# Editing a minibinder against Helcococcus uracil-DNA glycosylase

The target was uracil-DNA glycosylase from Helcococcus.

Target sequence: MIGNEWDIVLKDIFDSEEFNIFMNNIYMDYENFDVYPKREDIFKAFELTDYSDVKIVILGQDPYHQRGQANGLAFSVNKGVKMPPSLRNIFKEIKEDLGIVNTNTDLTNWANQGILLLNTVLTVKDSKPKSYANTYWNKFTDKVISRVSKKGNIIFLLWGNDAINKSRLICENNYILTSTHPSPLSAYRGFLGCRHFSKANNILVDLNKDIIDWSTNENNN

Starting binder sequence: MSLDDLLNDNSTETYTEDELESISQEVMDFVMEQGITDEQEKELFKDRNKAFRAVQKWKKLKSQ

The predicted pose of the binder on its target:
């Protein structure tokens, strides 16, 4: 399914009738509607961040719903796409917290360092936000969150009430950092000033793990 | 029109989180076009419902 350890960890789900019926309906929707991200990018977060490599989980809600935006990673858009409002505030907080200035909107570099950029709903119809909310996607991603938490010593960044409610799925031996959502309408009520990026790196140091380079540098030497 | 003019209203209408999120791109565009500083943005979003109405007013004026 994914081509890595997720195929073992999620085998019972990927082999289930419920998942396969749901995915057939999703694939039919790709044929009949404009659905985002591109079909090959639905599971991009799992492709870039293997199960054994997960250090941090960042939860998003559903993909960006305008053509060309969503690339399969929560909050991320392809380079050259107009920076989304929530990502602008994420980069603003990183600058205040760590002094790093980010302009590249593609978060692939974070995923490659062990950040699972997981939307709780993995598809969206063009211009119809939350069009797949309260579907099997939520059951699927709830199972992923729960199973990742069973590894222990995972850092969960939970921004906004919907993400914070997922804390009920997270085992005790993990780290949970919460704030308001980075949206312009909520960021000044807690997200800005939260310092989650330095806090996550401090936890990784305590765990004897490599810290995250929170820059979104190009993938070059 | 000034930011103070856009914020001048008597409405007490409140909005759901989904309604507020629906205009996030327009909020970003508003902040950039008005040259709103970080300090002004912080003050603006102390009252999200009032900020929402200001952005909607600005959007209507822009479309004329």
């Amino acid at each position: 399914m994914i081509g890595n350890e997720w195929d073992i960890v999620l085998k019972d789900i990927f082999d289930s009738e419920e998942f396969n019926i749901f995915m057939n309906n999703i694939y039919m929707d790709y044929e009949n509607f404009d659905v985002y991200p591109k079909r090959e990018d639905i599971f991009k977060a799992f492709e870039l961040t293997d199960y054994s490599d997960v250090k941090i989980v960042i939860l998003g809600q559903d993909p960006y719903h305008q053509r060309g935006q969503a690339n399969g990673l929560a909050f991320s858009v392809n380079k050259g796409v107009k920076m989304p409002p929530s990502l602008r505030n994420i980069f603003k907080e990183i600058k205040e917290d760590l002094g790093i200035v980010n302009t590249n909107t593609d978060l692939t570099n974070w995923a490659n360092q062990g950040i699972l950029l997981l939307n709780t709903v993995l598809t969206v119809k063009d211009s119809k936000p939350k069009s797949y909310a309260n579907t099997y996607w939520n059951k699927f991603t709830d199972k992923v969150i729960s199973r990742v938490s069973k590894k222990g010593n995972i850092i969960f960044l939970l921004w906004g009430n919907d993400a914070i409610n997922k804390s009920r799925l997270i085992c005790e031996n993990n780290y949970i950092l919460t704030s308001t959502h980075p949206s312009p309408l909520s960021a000044y009520r807690g997200f800005l000033g939260c310092r989650h990026f330095s806090k996550a790196n401090n936890i990784l140091v305590d765990l004897n793990k490599d810290i995250i380079d929170w820059s979104t540098n190009e993938n070059n030497n | 029109m000034s930011l103070d003019d856009l914020l001048n209203d008597n409405s007490t209408e409140t909005y759901t989180e989904d309604e507020l999120e629906s205009i996030s791109q327009e909020v970003m565009d508003f902040v950039m076009e008005q040259g709103i500083t970080d300090e002004q943005e912080k003050e603006l979003f102390k009252d999200r419902n009032k900020a929402f109405r200001a952005v909607q007013k600005w959007k209507k004026l822009k479309s004329q």

Nothing here was measured experimentally; all structures and binding effects are computational predictions.

## R48L

The first mutant, R48L in binder helix 4, was expected to be a weaker binder than the start, which remained the working design. Arg48 had rested against the target's Leu185 and Arg189, bringing like charges together. Leucine removed that repulsion, yet the mutant could not be placed reliably on the target. The long arginine side chain may have contributed more than its charge cost.

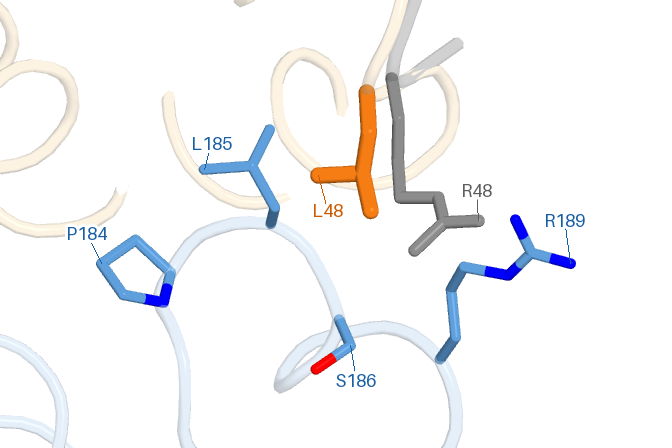
R48L overlaid on the earlier pose, with the old side chain gray, the new one orange, and target Pro184, Leu185, Ser186 and Arg189 blue. Here and below, any dashes link polar atoms that lie close in one sampled model; some don't hold up in repeat predictions, and the text doesn't count them.

## L20F and N49Y

Pairing L20F in helix 2 with N49Y in helix 4 gave a predicted weaker binder, and the pair was dropped. Binder Leu20 had touched target Leu185, while binder Asn49 had no consistent partner. The mutant's binding position was uncertain, and neither aromatic ring could be blamed individually.

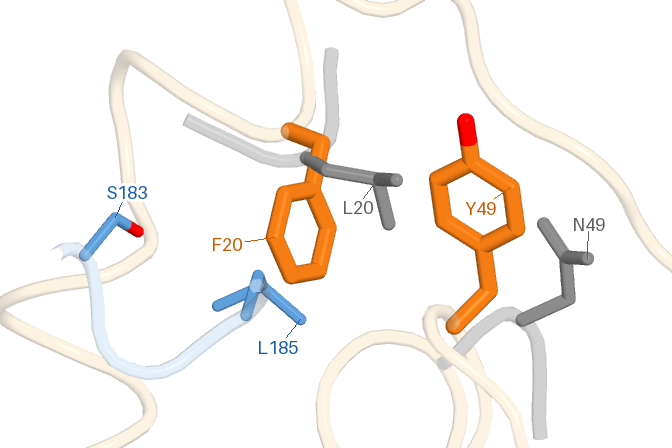
L20F and N49Y overlaid on the earlier pose, with target Ser183 and Leu185.

## E41Q and R48A

With E41Q in helix 3 and R48A in helix 4, a weaker binder was again expected, so the starting design stayed. Binder Glu41 had formed salt bridges to target Arg88 and Lys92, and had met target Tyr188 through packing and a hydrogen bond. The edits removed that charge and most of the side chain facing target Leu185 and Arg189. No dependable complex emerged, and the effects could not be separated.

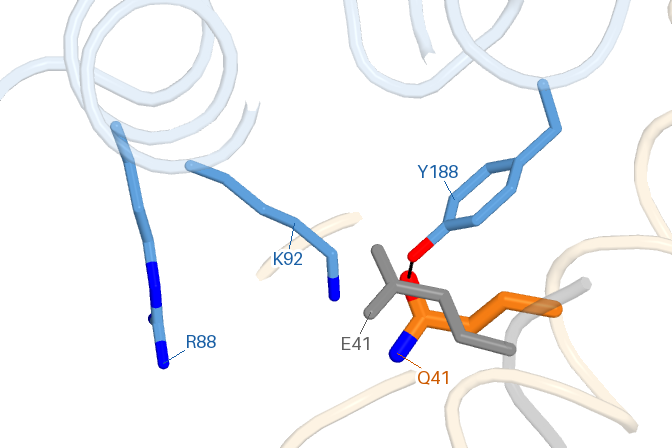
E41Q with target Arg88, Lys92 and Tyr188.

## E21I

The E21I mutant, edited in helix 2, was expected to be a far stronger binder and became the working design. Glu21 had hydrogen-bonded to target Ser183; Ile21 instead packed against target His181 and Ser183. Nearby, binder Glu17 settled against target Gly160 and Asn161, hydrogen-bonding to the Asn161 backbone.

Binder Ser24 lost its hydrogen bond to target Ser183, and binder Glu41 its salt bridge to target Lys92. The new contacts apparently outweighed these losses, perhaps because a nonpolar side chain is easier to bury than a carboxylate, which must shed tightly held water.

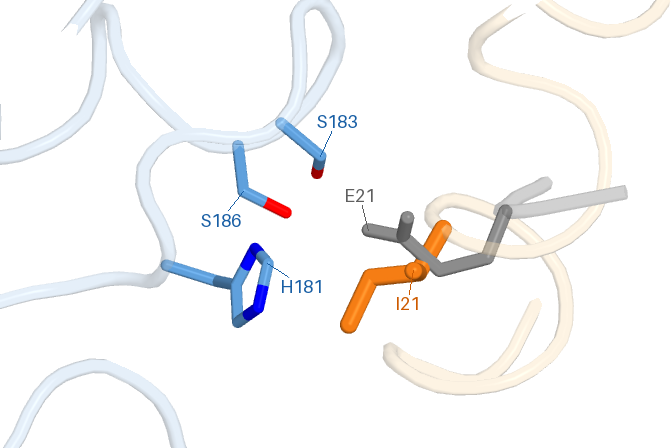
E21I with target His181, Ser183 and Ser186.

## E41L

E41L in helix 3 yielded a predicted weaker binder and was not kept. Leucine still lay against target Tyr188 but could not replace the glutamate's salt bridge to target Arg88. Salt bridges from binder Asp29 to target Lys82 and binder Asp38 to target Arg88 also disappeared, although binder Arg48 gained a hydrogen bond to target Ser186. A purely hydrophobic residue seemed poorly suited to this charged patch.

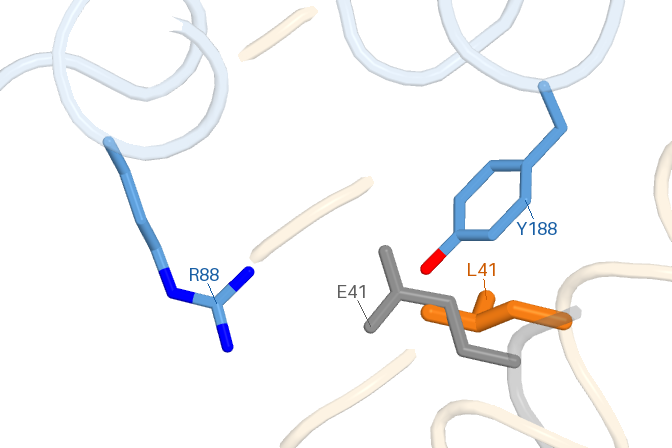
E41L with target Arg88 and Tyr188.

## E17D and E41N

Combining E17D in helix 2 with E41N in helix 3 was expected to make a far weaker binder, leaving the working design unchanged. Both edits shortened a side chain, possibly putting target Gly160 and Asn161 beyond the reach of position 17, and target Arg88 and Tyr188 beyond that of position 41. Without a trustworthy model of the complex, neither possibility could be checked.

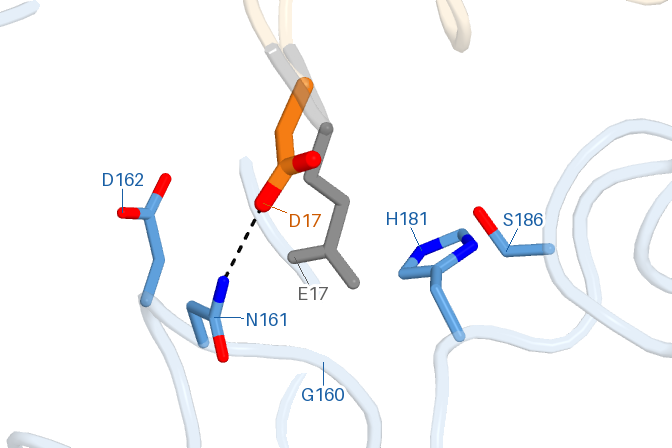
E17D with target Gly160, Asn161, Asp162, His181 and Ser186.

## I23V

For I23V in helix 2, the prediction was a weaker binder, so isoleucine stayed. Ile23 had packed against target Leu185, which valine, one carbon smaller, only grazed. The loss suggested that close hydrophobic coverage of this leucine mattered.

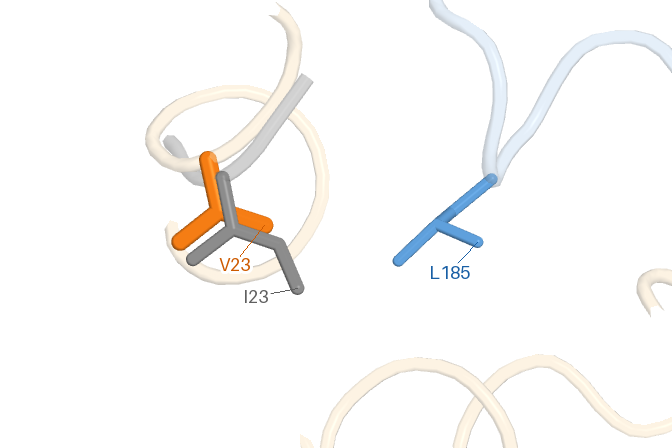
I23V with target Leu185.

## E17G and I21L

The mutant carrying E17G and I21L, both in helix 2, was expected to be a much weaker binder and was discarded. Gly17 lost the glutamate's hold on target Gly160 and Asn161, and Leu21 scarcely reached target His181 and Ser183. Binder Glu41 regained its salt bridge to target Lys92, evidently without compensating. Glycine can destabilize a helix, and leucine branches differently from isoleucine, so either edit could have contributed.

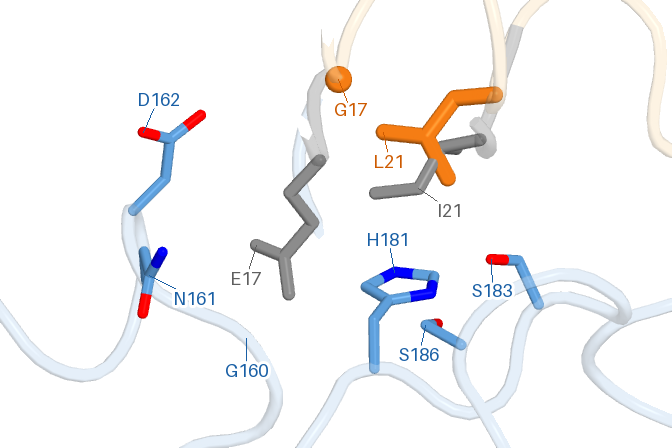
E17G and I21L with target Gly160, Asn161, His181 and Ser183.

## E41Q

On its own, E41Q in helix 3 was expected to leave binding about the same, and the working design kept glutamate. Gln41 gave up the salt bridge to target Arg88 but stayed against target Tyr188 and hydrogen-bonded to it. Binder Asp38 also lost its bridge to Arg88, while binder Arg48 gained a hydrogen bond to target Ser186. Taken with E41L, this suggested that a polar group of sufficient reach mattered more than the charge.

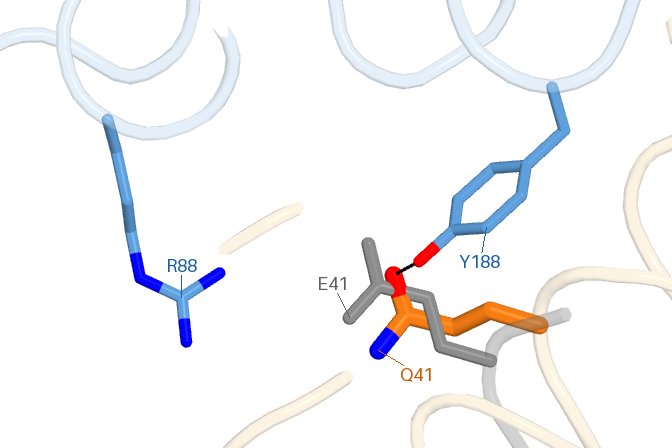
E41Q with target Arg88 and Tyr188.

## L61K

L61K in helix 4 made no appreciable difference to predicted binding and was not carried forward. Neither leucine nor lysine had a lasting contact with the target, which probably explained why the added charge was tolerated.

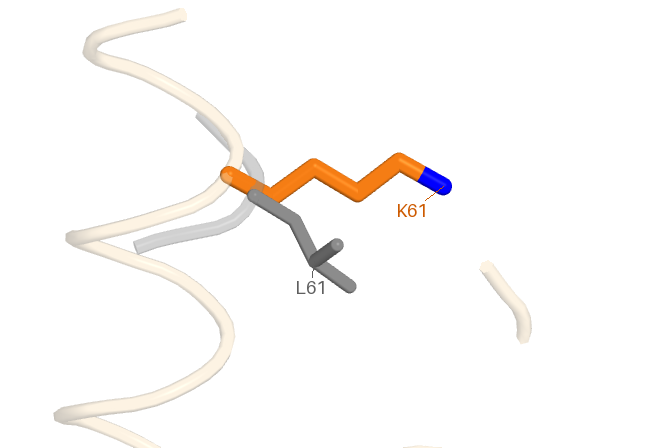
L61K, with no target residue near enough to draw.

## L20K

The helix 2 edit L20K produced a predicted far weaker binder and was rejected. Leu20 had been part of the hydrophobic cover over target Leu185, and the lysine mutant had no well-defined binding position. Burying a charge against that leucine would plausibly have been costly.

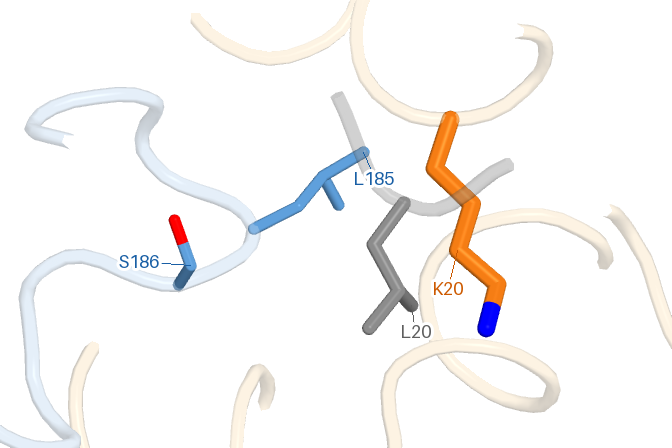
L20K with target Leu185 and Ser186.

## D18Q and S24V

Together, D18Q and S24V in helix 2 were expected to give a far weaker binder, and neither was retained. Binder Asp18 had sat near the similarly charged target Asp162, while binder Ser24 fitted against target Pro85 and Pro184. Glutamine should have eased the repulsion, whereas branched valine may have crowded the prolines. This remained a guess, since the edits came together and the complex could not be modelled with confidence.

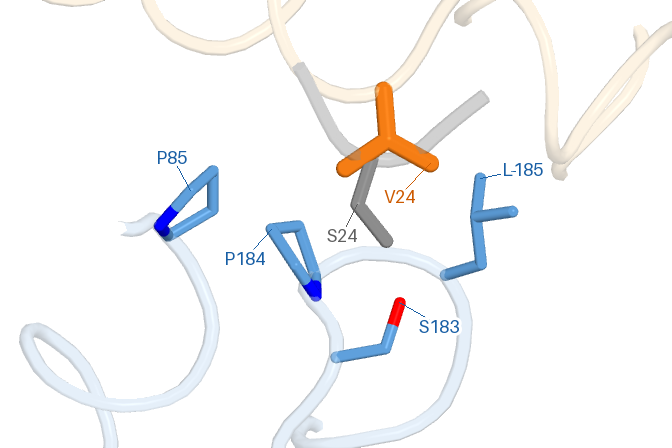
S24V with target Pro85, Ser183, Pro184 and Leu185.

## F45I

The F45I mutant, edited in helix 3, was expected to be a weaker binder and was set aside. Phe45 had spanned target Pro184, Leu185 and Tyr188. Isoleucine no longer reached Pro184, and binder Asp38 lost its salt bridge to target Arg88. A shorter side chain, branched near the backbone, seemed unable to cover the whole patch.

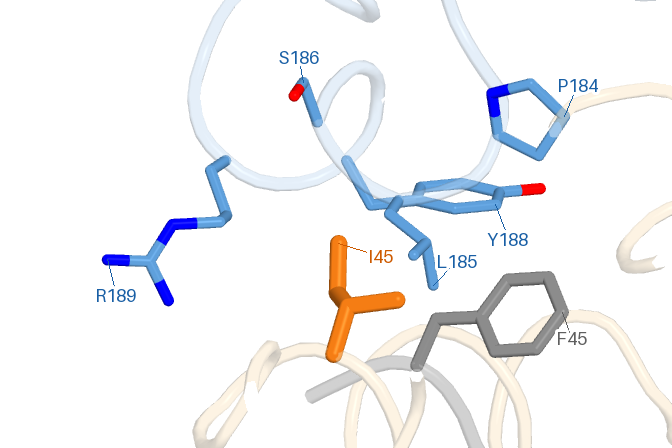
F45I with target Pro184, Leu185, Ser186, Tyr188 and Arg189.

## D18T and K42W

D18T in helix 2 and K42W in helix 3 led to a predicted weaker binder, so the working design stood. Thr18 removed the like charge near target Asp162 but found no stable partner, and Trp42 lay against target Tyr188 as lysine had.

The binder also shifted: its Gln25 met target His65 and Pro129, and its Met28 met target Tyr64, while its Glu17 lost contact with target Gly160 and Asn161. That exchange may have been unfavorable, though which edit drove it was unclear.

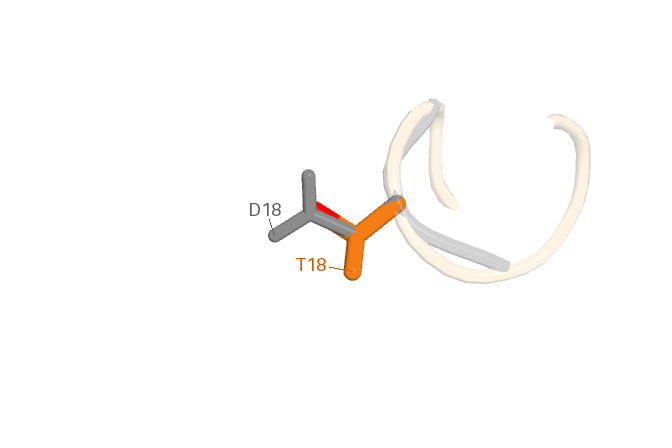
D18T with the old binder overlaid on the new pose and no target residue near enough to draw.

## L20F and F45M

With L20F in helix 2 and F45M in helix 3, the mutant was expected to be a stronger binder, and both edits entered the working design. Phe20 maintained contact with target Leu185, and flexible Met45 preserved the span across target Pro184, Leu185 and Tyr188. New hydrogen bonds joined binder Glu17 to target Asn161 and binder Arg48 to target Ser186, while binder Ile21 drew away from target Ser183.

A better hydrophobic fit around Leu185 was plausible, but neither edit could take sole credit. L20F had earlier been part of a losing pair, with another partner and in a different background.

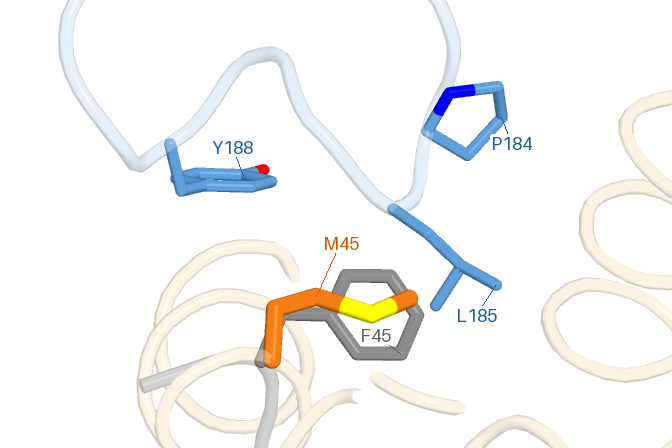
F45M with target Pro184, Leu185 and Tyr188.

## M32E

M32E in helix 2 was expected to make a stronger binder and was adopted. Met32 had leaned on target Arg88, whereas Glu32 formed a salt bridge with target Lys82, also the partner of binder Asp29. An acidic side chain appeared to complement this basic patch better than a nonpolar one.

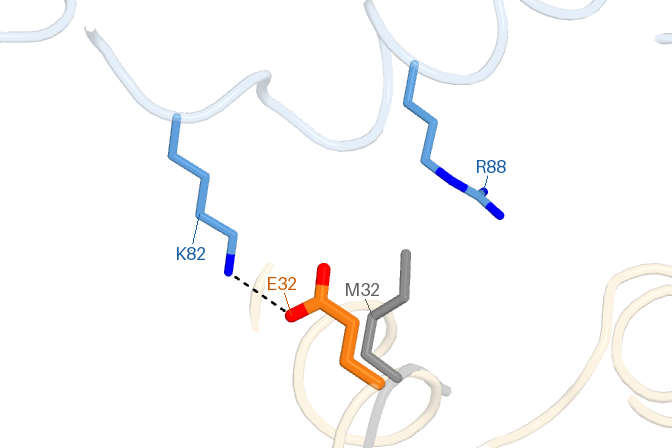
M32E with target Lys82 and Arg88.

## The resulting design and what the predictions favor

The best design carried L20F, E21I, M32E and F45M. Its interface was modelled confidently, and it was expected to be a far stronger binder than the start.

Final binder sequence: MSLDDLLNDNSTETYTEDEFISISQEVMDFVEEQGITDEQEKELMKDRNKAFRAVQKWKKLKSQ

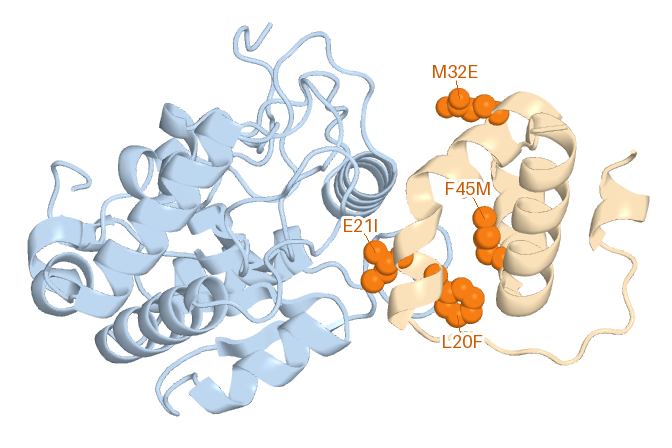
The whole final complex, with the target pale blue, the binder pale orange and the side chains changed from the start as orange spheres.

The predictions favored a close hydrophobic cover over target Leu185, supplied by binder Phe20, Ile23, Val27, Met45 and Phe52, with Arg48 alongside. Binder position 45 did best with a side chain that also reached target Pro184 and Tyr188. The largest gain came from isoleucine at position 21, against target His181, accompanied by binder Glu17 reaching target Gly160 and Asn161.

Beside this core, they favored acidic residues facing basic ones: binder Asp29 and Glu32 toward target Lys82, and binder Asp38 and Glu41 toward target Arg88. Position 41 also tolerated glutamine, which could hydrogen-bond to target Tyr188.

Single edits argued against lysine at binder position 20, valine at 23, isoleucine at 45, and leucine at 41 or 48. Shortening Glu17 and enlarging Ser24 also looked risky, although that evidence came only from paired edits. Removing a like charge at position 18 or 48 never improved predicted binding in these mutants, so an apparent repulsion alone was a poor reason to replace a residue.